# Reading an antibody interface on a Fido domain protein

A tryptophan near the end of a helix, with charged residues close by on either side, marks the site on our target, a Fido domain-containing protein from Bacillales. The binder is an antibody Fv. All structures and binding outcomes here are computed predictions, and none comes from an experiment.

Target sequence: MTRFLTEKEIIFLNALLIEKYTPGEQKGVKSPELLNSAVNRPKQSAFGQDAYPTLWLKAAALYASLCQNHPFHNANKRTGFAAMKQFLWLNGYRFAASEKEAEDYTVKVVTDKPSIEEIAMWIERWAEKR

Starting design: VH: QVQLQESGPGLVKPSETLSLTCTVSGFSVTDRKWHWVRQAPGKGLEWLGVIYSSGSTEYNTPFTSRLTISVDTSKNQFSLKLSSVTAADTAVYYCARSEDKALLHWGQGTLVTVSS VL: EIVLTQSPDFQSVTPKEKVTITCRASQSVGDSLHWYQQKPDQSPKLLIKHASESASGIPSRFSGSGSGTDFTLTINSLEAEDAATYYCQQYHSYPPTFGQGTKLEIK

Co-folded model of the target and the binder:
Amino acid sequence: MTRFLTEKEIIFLNALLIEKYTPGEQKGVKSPELLNSAVNRPKQSAFGQDAYPTLWLKAAALYASLCQNHPFHNANKRTGFAAMKQFLWLNGYRFAASEKEAEDYTVKVVTDKPSIEEIAMWIERWAEKR
Amino acid sequence: QVQLQESGPGLVKPSETLSLTCTVSGFSVTDRKWHWVRQAPGKGLEWLGVIYSSGSTEYNTPFTSRLTISVDTSKNQFSLKLSSVTAADTAVYYCARSEDKALLHWGQGTLVTVSS
Amino acid sequence: EIVLTQSPDFQSVTPKEKVTITCRASQSVGDSLHWYQQKPDQSPKLLIKHASESASGIPSRFSGSGSGTDFTLTINSLEAEDAATYYCQQYHSYPPTFGQGTKLEIK
């Protein structure tokens, strides 16, 4: 059974990351609608079938939505990456990519907008069962 | 107690398809990442590709057009097919399991010779 | 792709001496550098993972060090059974790659 992140959990991650890396930047939600959409995208279904049927596709949907759609005032890329890692962790996986690899790919997610399937492959490449 | 065992023909004719199977015991093929690595006689190790628990694969660049790795969960096996082989594909082929980005368990290896 | 260059290619060594093998990466691999031992006609065996962590069941005379681009495998007090080819391998970036190998023989 998949454990999904809540809006509150992701808001907490945003605040924590701003305090750690960019203290002084405005914390918090810029668009509640975009945050709600990002949190619920991994859960989407049509005709009784998940739109994102694998753990990797679910993680990719959350990650891409947070990074690309900017629901927060600041730290959207960092928050998207941290939420993806936390989602994997709660579902039995740790993310083992180097900091540099992850930073570079997160920029690529925003600039090149790879397909959700491509992002899911990258996530699975670096996921390790804990 | 984990064991990996390669099996398949030891001789393959040029232009044909090399086909090998790795039988896994002690772990389910759905639990980890499974690799193929080869070693030409007297040469170093060459990574060929990996299959993930989802069935997704990644191949080393020179092999992307010729290599297929697949899994059969009912038999707890994964397999390699390399098409259009030449003498350059003569090597010992190893299957391996990775954990934490290291190749922890290796099969014993099987020599495949490509010759008329 | 990340090229790993080992030194030396070959070394003839005396039992009970200390042996040092180096591996240099063409770009940083962090600590995702592993060492394997391959005895004649055998499959590779993991010795050291993540630059410095001994694999299970590996004798304490084997140790690893380094990070980034420069790594060392050390065999303290070499034994005759250590005659083998040693490979470093990175798994920091795809594709995973191996060094060219270092063959140790006993004098």

Residues are numbered sequentially along each chain, without an antibody numbering scheme. Each round modifies the best design so far and is compared with it.

## CDR-H2 and the loops that share its target helix

Round 1. What does an added methyl group do in heavy-chain S54→T, in CDR-H2?

Result: Predicted binding is weaker, so serine stays. Serine hydrogen-bonds to target E124 through both backbone and side chain. Threonine keeps the side-chain bond and rests against target W56, but the backbone bond disappears, as does a bond from light-chain H92 to target S98. The branched side chain may shift the loop.

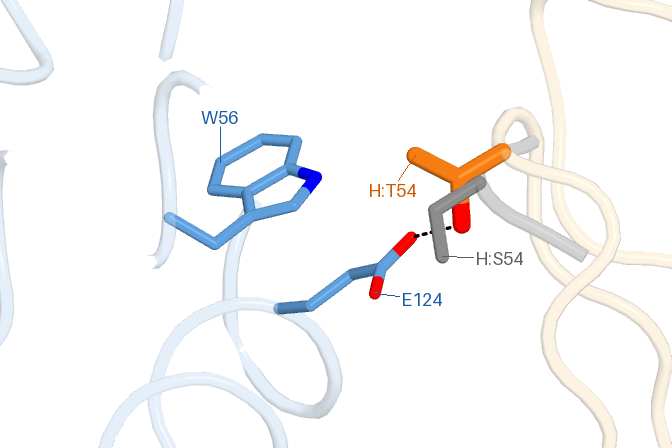
Heavy-chain S54→T is shown with target W56 and E124, with the old side chain gray, the new one orange and target residues blue. In every panel, a dashed line is a polar contact in that particular model; the description keeps to bonds found in a majority of the models.

Round 2. How does heavy-chain Y52→K/K101→D fare, changing CDR-H2 and CDR-H3 together?

Result: It is expected to hurt greatly and is dropped. The tyrosine lies against target E124 and R125, while the original lysine contacts target A96 and W126 and bonds to the A96 backbone. The variant cannot be placed reliably, so its contacts are unknown and neither substitution can be singled out.

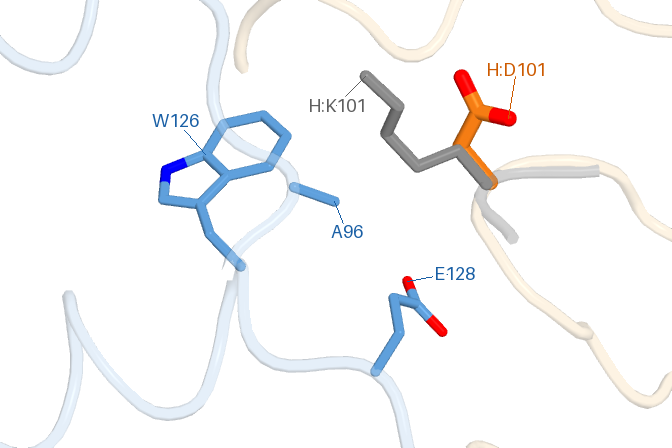
Heavy-chain K101→D is overlaid on the earlier design's pose beside target A96, W126 and E128.

Round 3. What about heavy-chain S56→G/light-chain Y94→F, in CDR-H2 and CDR-L3?

Result: Predicted binding is stronger, and both substitutions are carried forward. The serine only brushes target M121 and E124, and glycine still grazes M121. Phenylalanine covers target R125 and W126 as tyrosine does, so that packing needs no hydroxyl. Heavy-chain S53 also gains a backbone hydrogen bond to target E124. Glycine may let CDR-H2 settle, but either change could account for the gain.

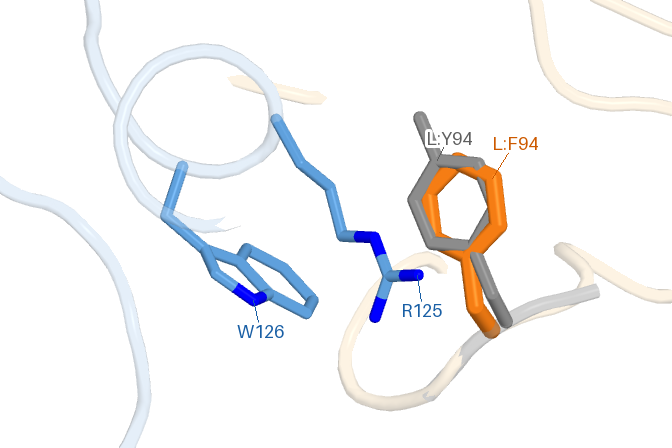
Light-chain Y94→F appears with target R125 and W126.

Round 4. How does a long, positive side chain fit in heavy-chain S54→R?

Result: Predicted binding is far weaker, and serine is kept. Its hydrogen bonds to target E124 give way to an interface too uncertain to describe. Arginine could in principle pair with glutamate, but it may be too long for a partner so close.

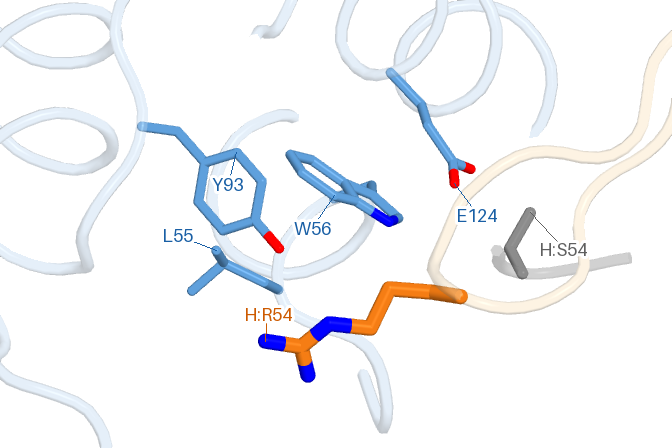
Heavy-chain S54→R is drawn with target L55, W56, Y93 and E124.

Round 5. What happens with the smaller residues of heavy-chain Y52→V/S54→G?

Result: A large loss of binding is predicted, and the pair is set aside. It removes a ring that spans target M121, E124 and R125, along with a hydroxyl that bonds to E124. No dependable bound structure emerges to show which loss matters more.

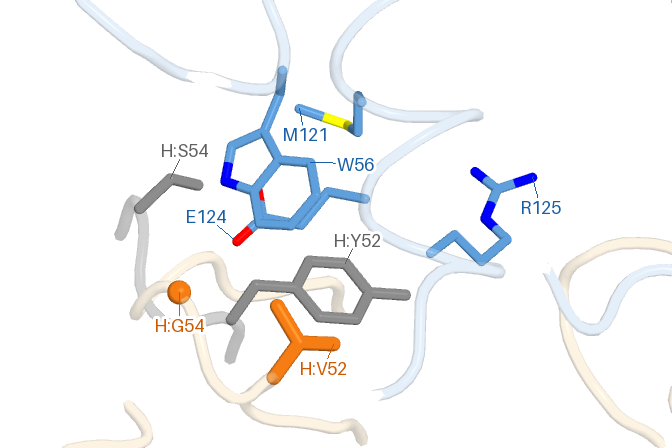
Heavy-chain Y52→V/S54→G appears with target W56, M121, E124 and R125.

Round 6. What does heavy-chain Y52→R do on its own?

Result: It is expected to hurt badly, so tyrosine remains. Arginine still lies along target E124 and R125, but it loses M121 and brings its positive charge close to that of R125. Light-chain F94 also loses its packing against target W126. Repulsion and poorer surface coverage are both plausible causes.

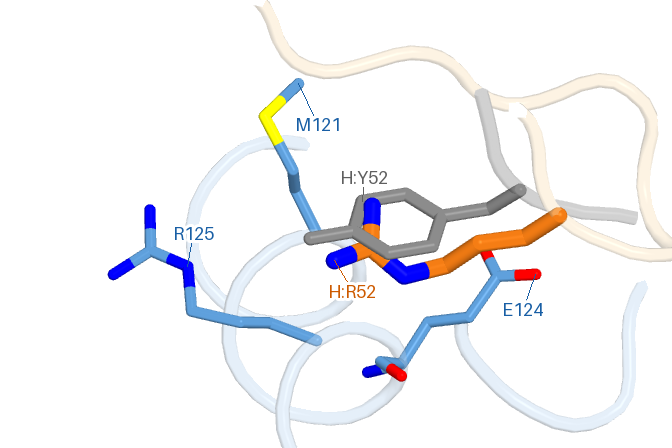
Heavy-chain Y52→R is shown beside target M121, E124 and R125.

## CDR-H3 and the target strands

Round 7. What follows from the nonpolar pair heavy-chain Y52→A/D100→L?

Result: Computed binding is much weaker, and neither substitution is kept. Alanine removes the ring from the target helix. Leucine removes the CDR-H3 charge that forms a salt bridge with target R94. The variant has no trustworthy placement, so the two effects cannot be separated.

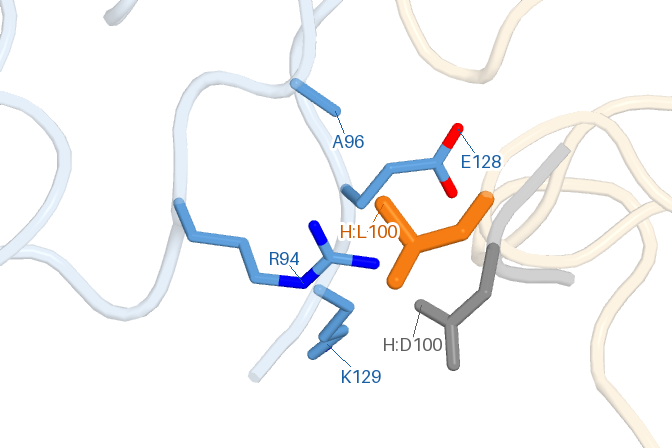
Heavy-chain D100→L is overlaid on the earlier design's pose with target R94, A96, E128 and K129.

Round 8. And the single substitution heavy-chain D100→G?

Result: Predicted binding falls sharply, so aspartate stays. Glycine preserves the backbone hydrogen bond to target E128 and removes a negative charge close to that glutamate. However, the salt bridge to target R94 is gone, and light-chain F94 loses its packing against target W126. The bridge appears to be worth more than the relief from repulsion, although glycine may also loosen the loop.

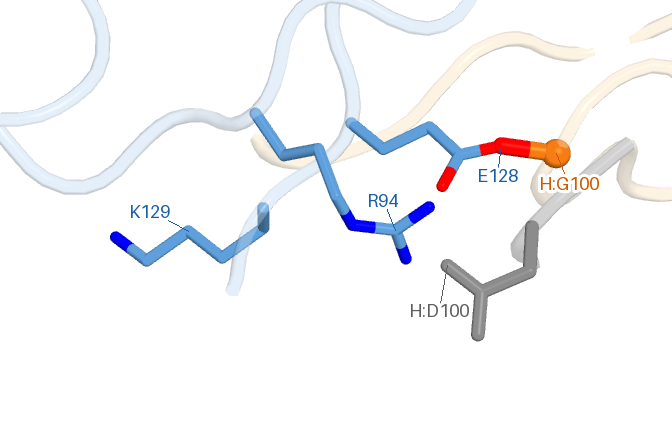
Heavy-chain D100→G is drawn with target R94, E128 and K129.

Round 9. What does a longer polar side chain do in heavy-chain S98→Q, also in CDR-H3?

Result: It is expected to help and joins the best design so far. Serine has no lasting contact with the target, whereas glutamine reaches target E128 and hydrogen-bonds to it. Nearby packing shifts too: light-chain Y91 takes over from light-chain F94 against target W126, and heavy-chain K101 eases off target A96. The added reach probably explains the gain, since an amide can donate a bond to glutamate without adding charge.

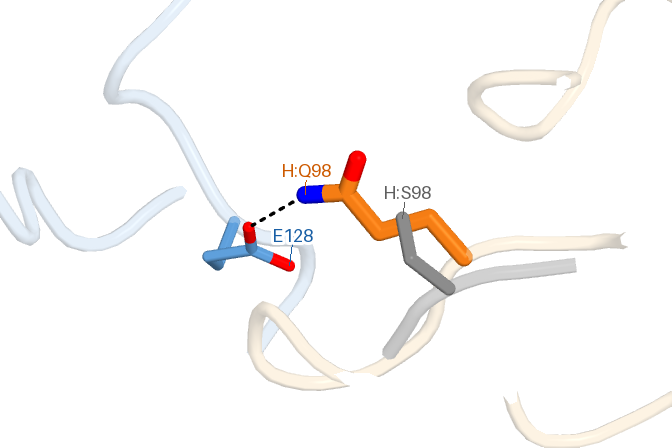
Heavy-chain S98→Q appears with target E128.

Round 10. How does moving a negative charge from CDR-H3 to CDR-L3 turn out, in heavy-chain E99→G/light-chain F94→D?

Result: Predicted binding is far weaker, and the pair is discarded. The glutamate only skims target E128, while the phenylalanine rests on target R125. Aspartate might seem a natural partner for that arginine, but no reliable complex is obtained. Losing the ring could be responsible, as could a more flexible CDR-H3.

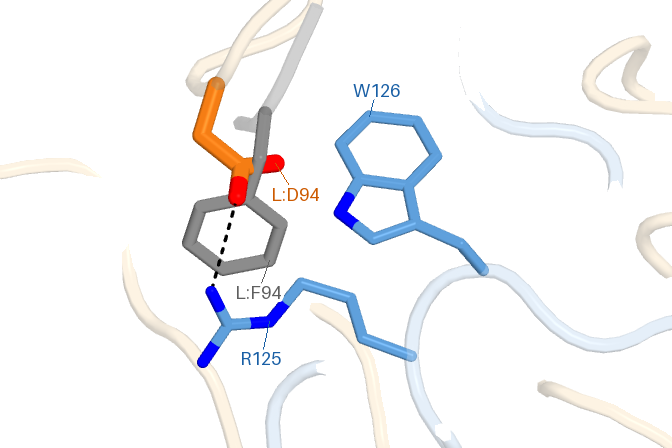
Light-chain F94→D is shown with target R125 and W126.

## Along the helix with CDR-H2 and CDR-L3

Round 11. What does an aromatic ring bring in heavy-chain S54→Y?

Result: The substitution is expected to hurt and is not retained. Tyrosine leans on target W56 but gives up serine's hydrogen bonds to target E124. As with threonine, touching W56 does not seem to repay the disturbed bonding.

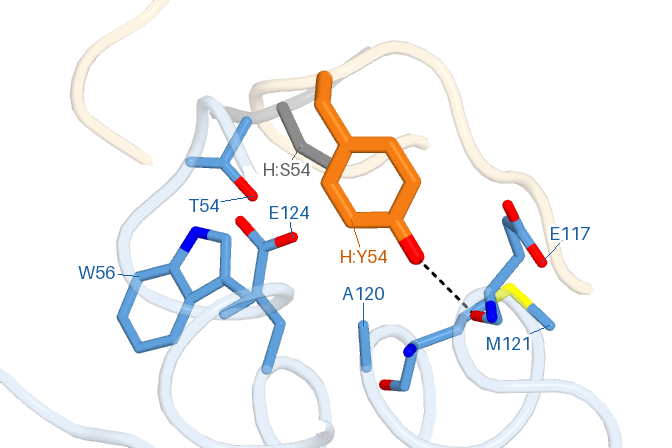
Heavy-chain S54→Y is drawn with target residues including W56, M121 and E124.

Round 12. What comes of exchanging rings in light-chain Y91→H, in CDR-L3?

Result: Predicted binding is about the same, and tyrosine stays. Both side chains sit against target W126, which suggests that either ring can supply this contact.

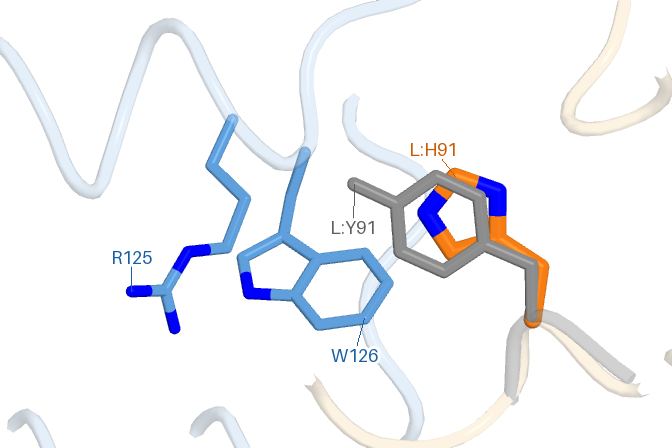
Light-chain Y91→H appears beside target R125 and W126.

Round 13. How does heavy-chain Y52→N/S54→R compare?

Result: Modelled binding is much weaker, so the design is unchanged. The pair replaces both the ring over target M121, E124 and R125 and the serine bonded to E124, and the new contacts cannot be established. The arginine alone is very costly in round 4, so this says little about asparagine itself.

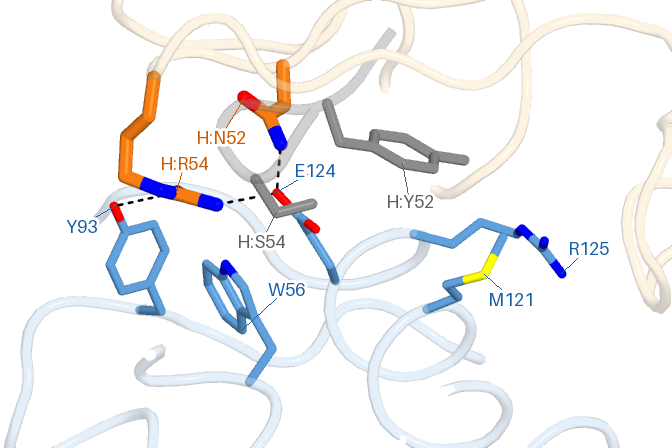
Heavy-chain Y52→N/S54→R is shown with target W56, Y93, M121, E124 and R125.

Round 14. What is the effect of light-chain H92→N, in CDR-L3?

Result: Predicted binding is stronger, and asparagine is carried forward. Histidine presses against target S98, while the smaller asparagine only brushes target S98 and W126. These contacts do not explain the improvement.

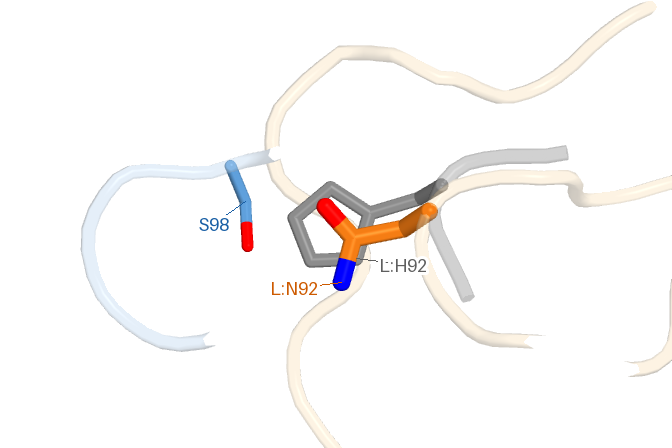
Light-chain H92→N is drawn with target S98.

Round 15. What if an acid becomes nonpolar, as in heavy-chain E58→M in CDR-H2?

Result: This is expected to hurt severely, and glutamate is retained. It lies against target M121 and forms a salt bridge with target R125. Methionine might suit the first partner but cannot offer the second a charge. The lost bridge is a likely cause, though the variant's position is too uncertain to confirm it.

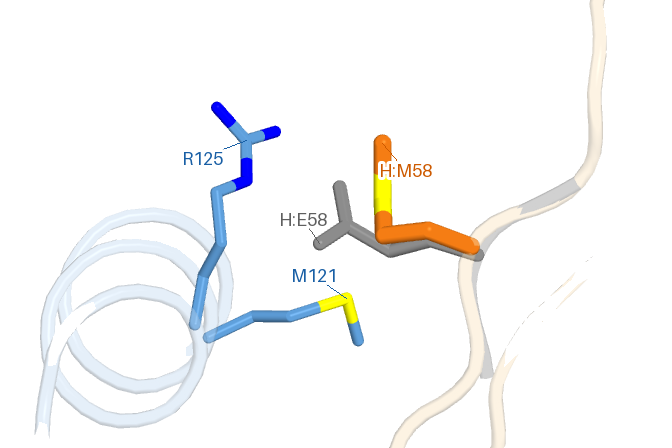
Heavy-chain E58→M is overlaid on the earlier design's pose beside target M121 and R125.

Round 16. How does heavy-chain S53→K/light-chain F94→Y fare, in CDR-H2 and CDR-L3?

Result: Weaker binding is predicted, and neither substitution is kept. Lysine preserves the backbone hydrogen bond to target E124 and adds a bond to target Y93, but serine's side-chain bond to E124 is lost. Tyrosine covers target R125 as phenylalanine does. The visible change is in CDR-H2, yet this pair also reverses part of round 3, so either substitution may contribute.

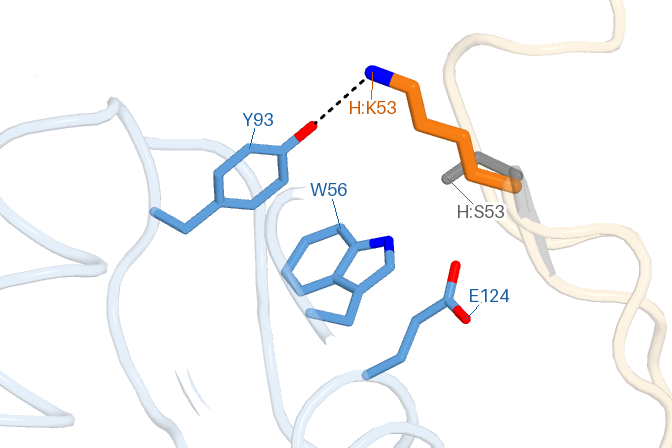
Heavy-chain S53→K appears with target W56, Y93 and E124.

## The whole interface

The best design overall comes from round 14. It carries heavy-chain S56→G/S98→Q and light-chain H92→N/Y94→F, and its predicted binding is far stronger than that of the start.

Final design: VH: QVQLQESGPGLVKPSETLSLTCTVSGFSVTDRKWHWVRQAPGKGLEWLGVIYSSGGTEYNTPFTSRLTISVDTSKNQFSLKLSSVTAADTAVYYCARQEDKALLHWGQGTLVTVSS VL: EIVLTQSPDFQSVTPKEKVTITCRASQSVGDSLHWYQQKPDQSPKLLIKHASESASGIPSRFSGSGSGTDFTLTINSLEAEDAATYYCQQYNSFPPTFGQGTKLEIK

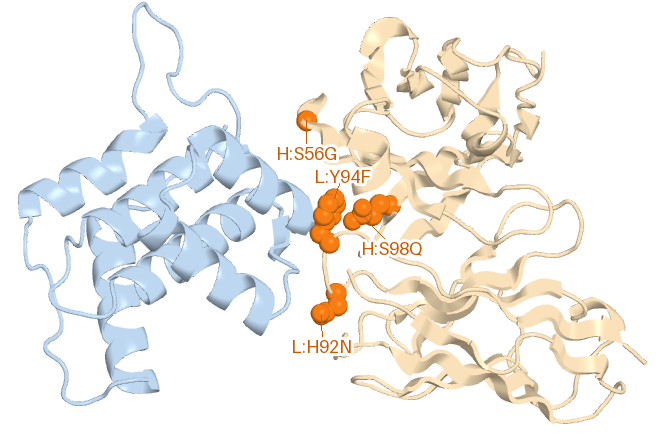
The final complex is shown with the target pale blue, the binder pale orange and the side chains that differ from the start as orange spheres.

Along the target helix, the predictions favor tyrosine at heavy-chain 52 to cover target M121, E124 and R125, and small hydroxyl side chains at heavy-chain 53 and 54 to bond with E124. Target R125 is best met by both an acid at heavy-chain 58 and a ring at light-chain 94, while target W126 accepts tyrosine or histidine at light-chain 91.

Along the strands, they favor aspartate at heavy-chain 100 for target R94 and glutamine at heavy-chain 98 for target E128. Heavy-chain K33 and K101 bond to the target backbone, and K33 also pairs with target E128, although neither lysine is tested alone. At the margins, asparagine is preferred to histidine at light-chain 92, and glycine at heavy-chain 56 is supported only as part of a pair.

The predictions argue against enlarging heavy-chain 54, placing a positive charge at heavy-chain 52, or removing the acids that face target R94 and R125. A new contact elsewhere is not expected to make up for disturbing the hydrogen bonds to target E124.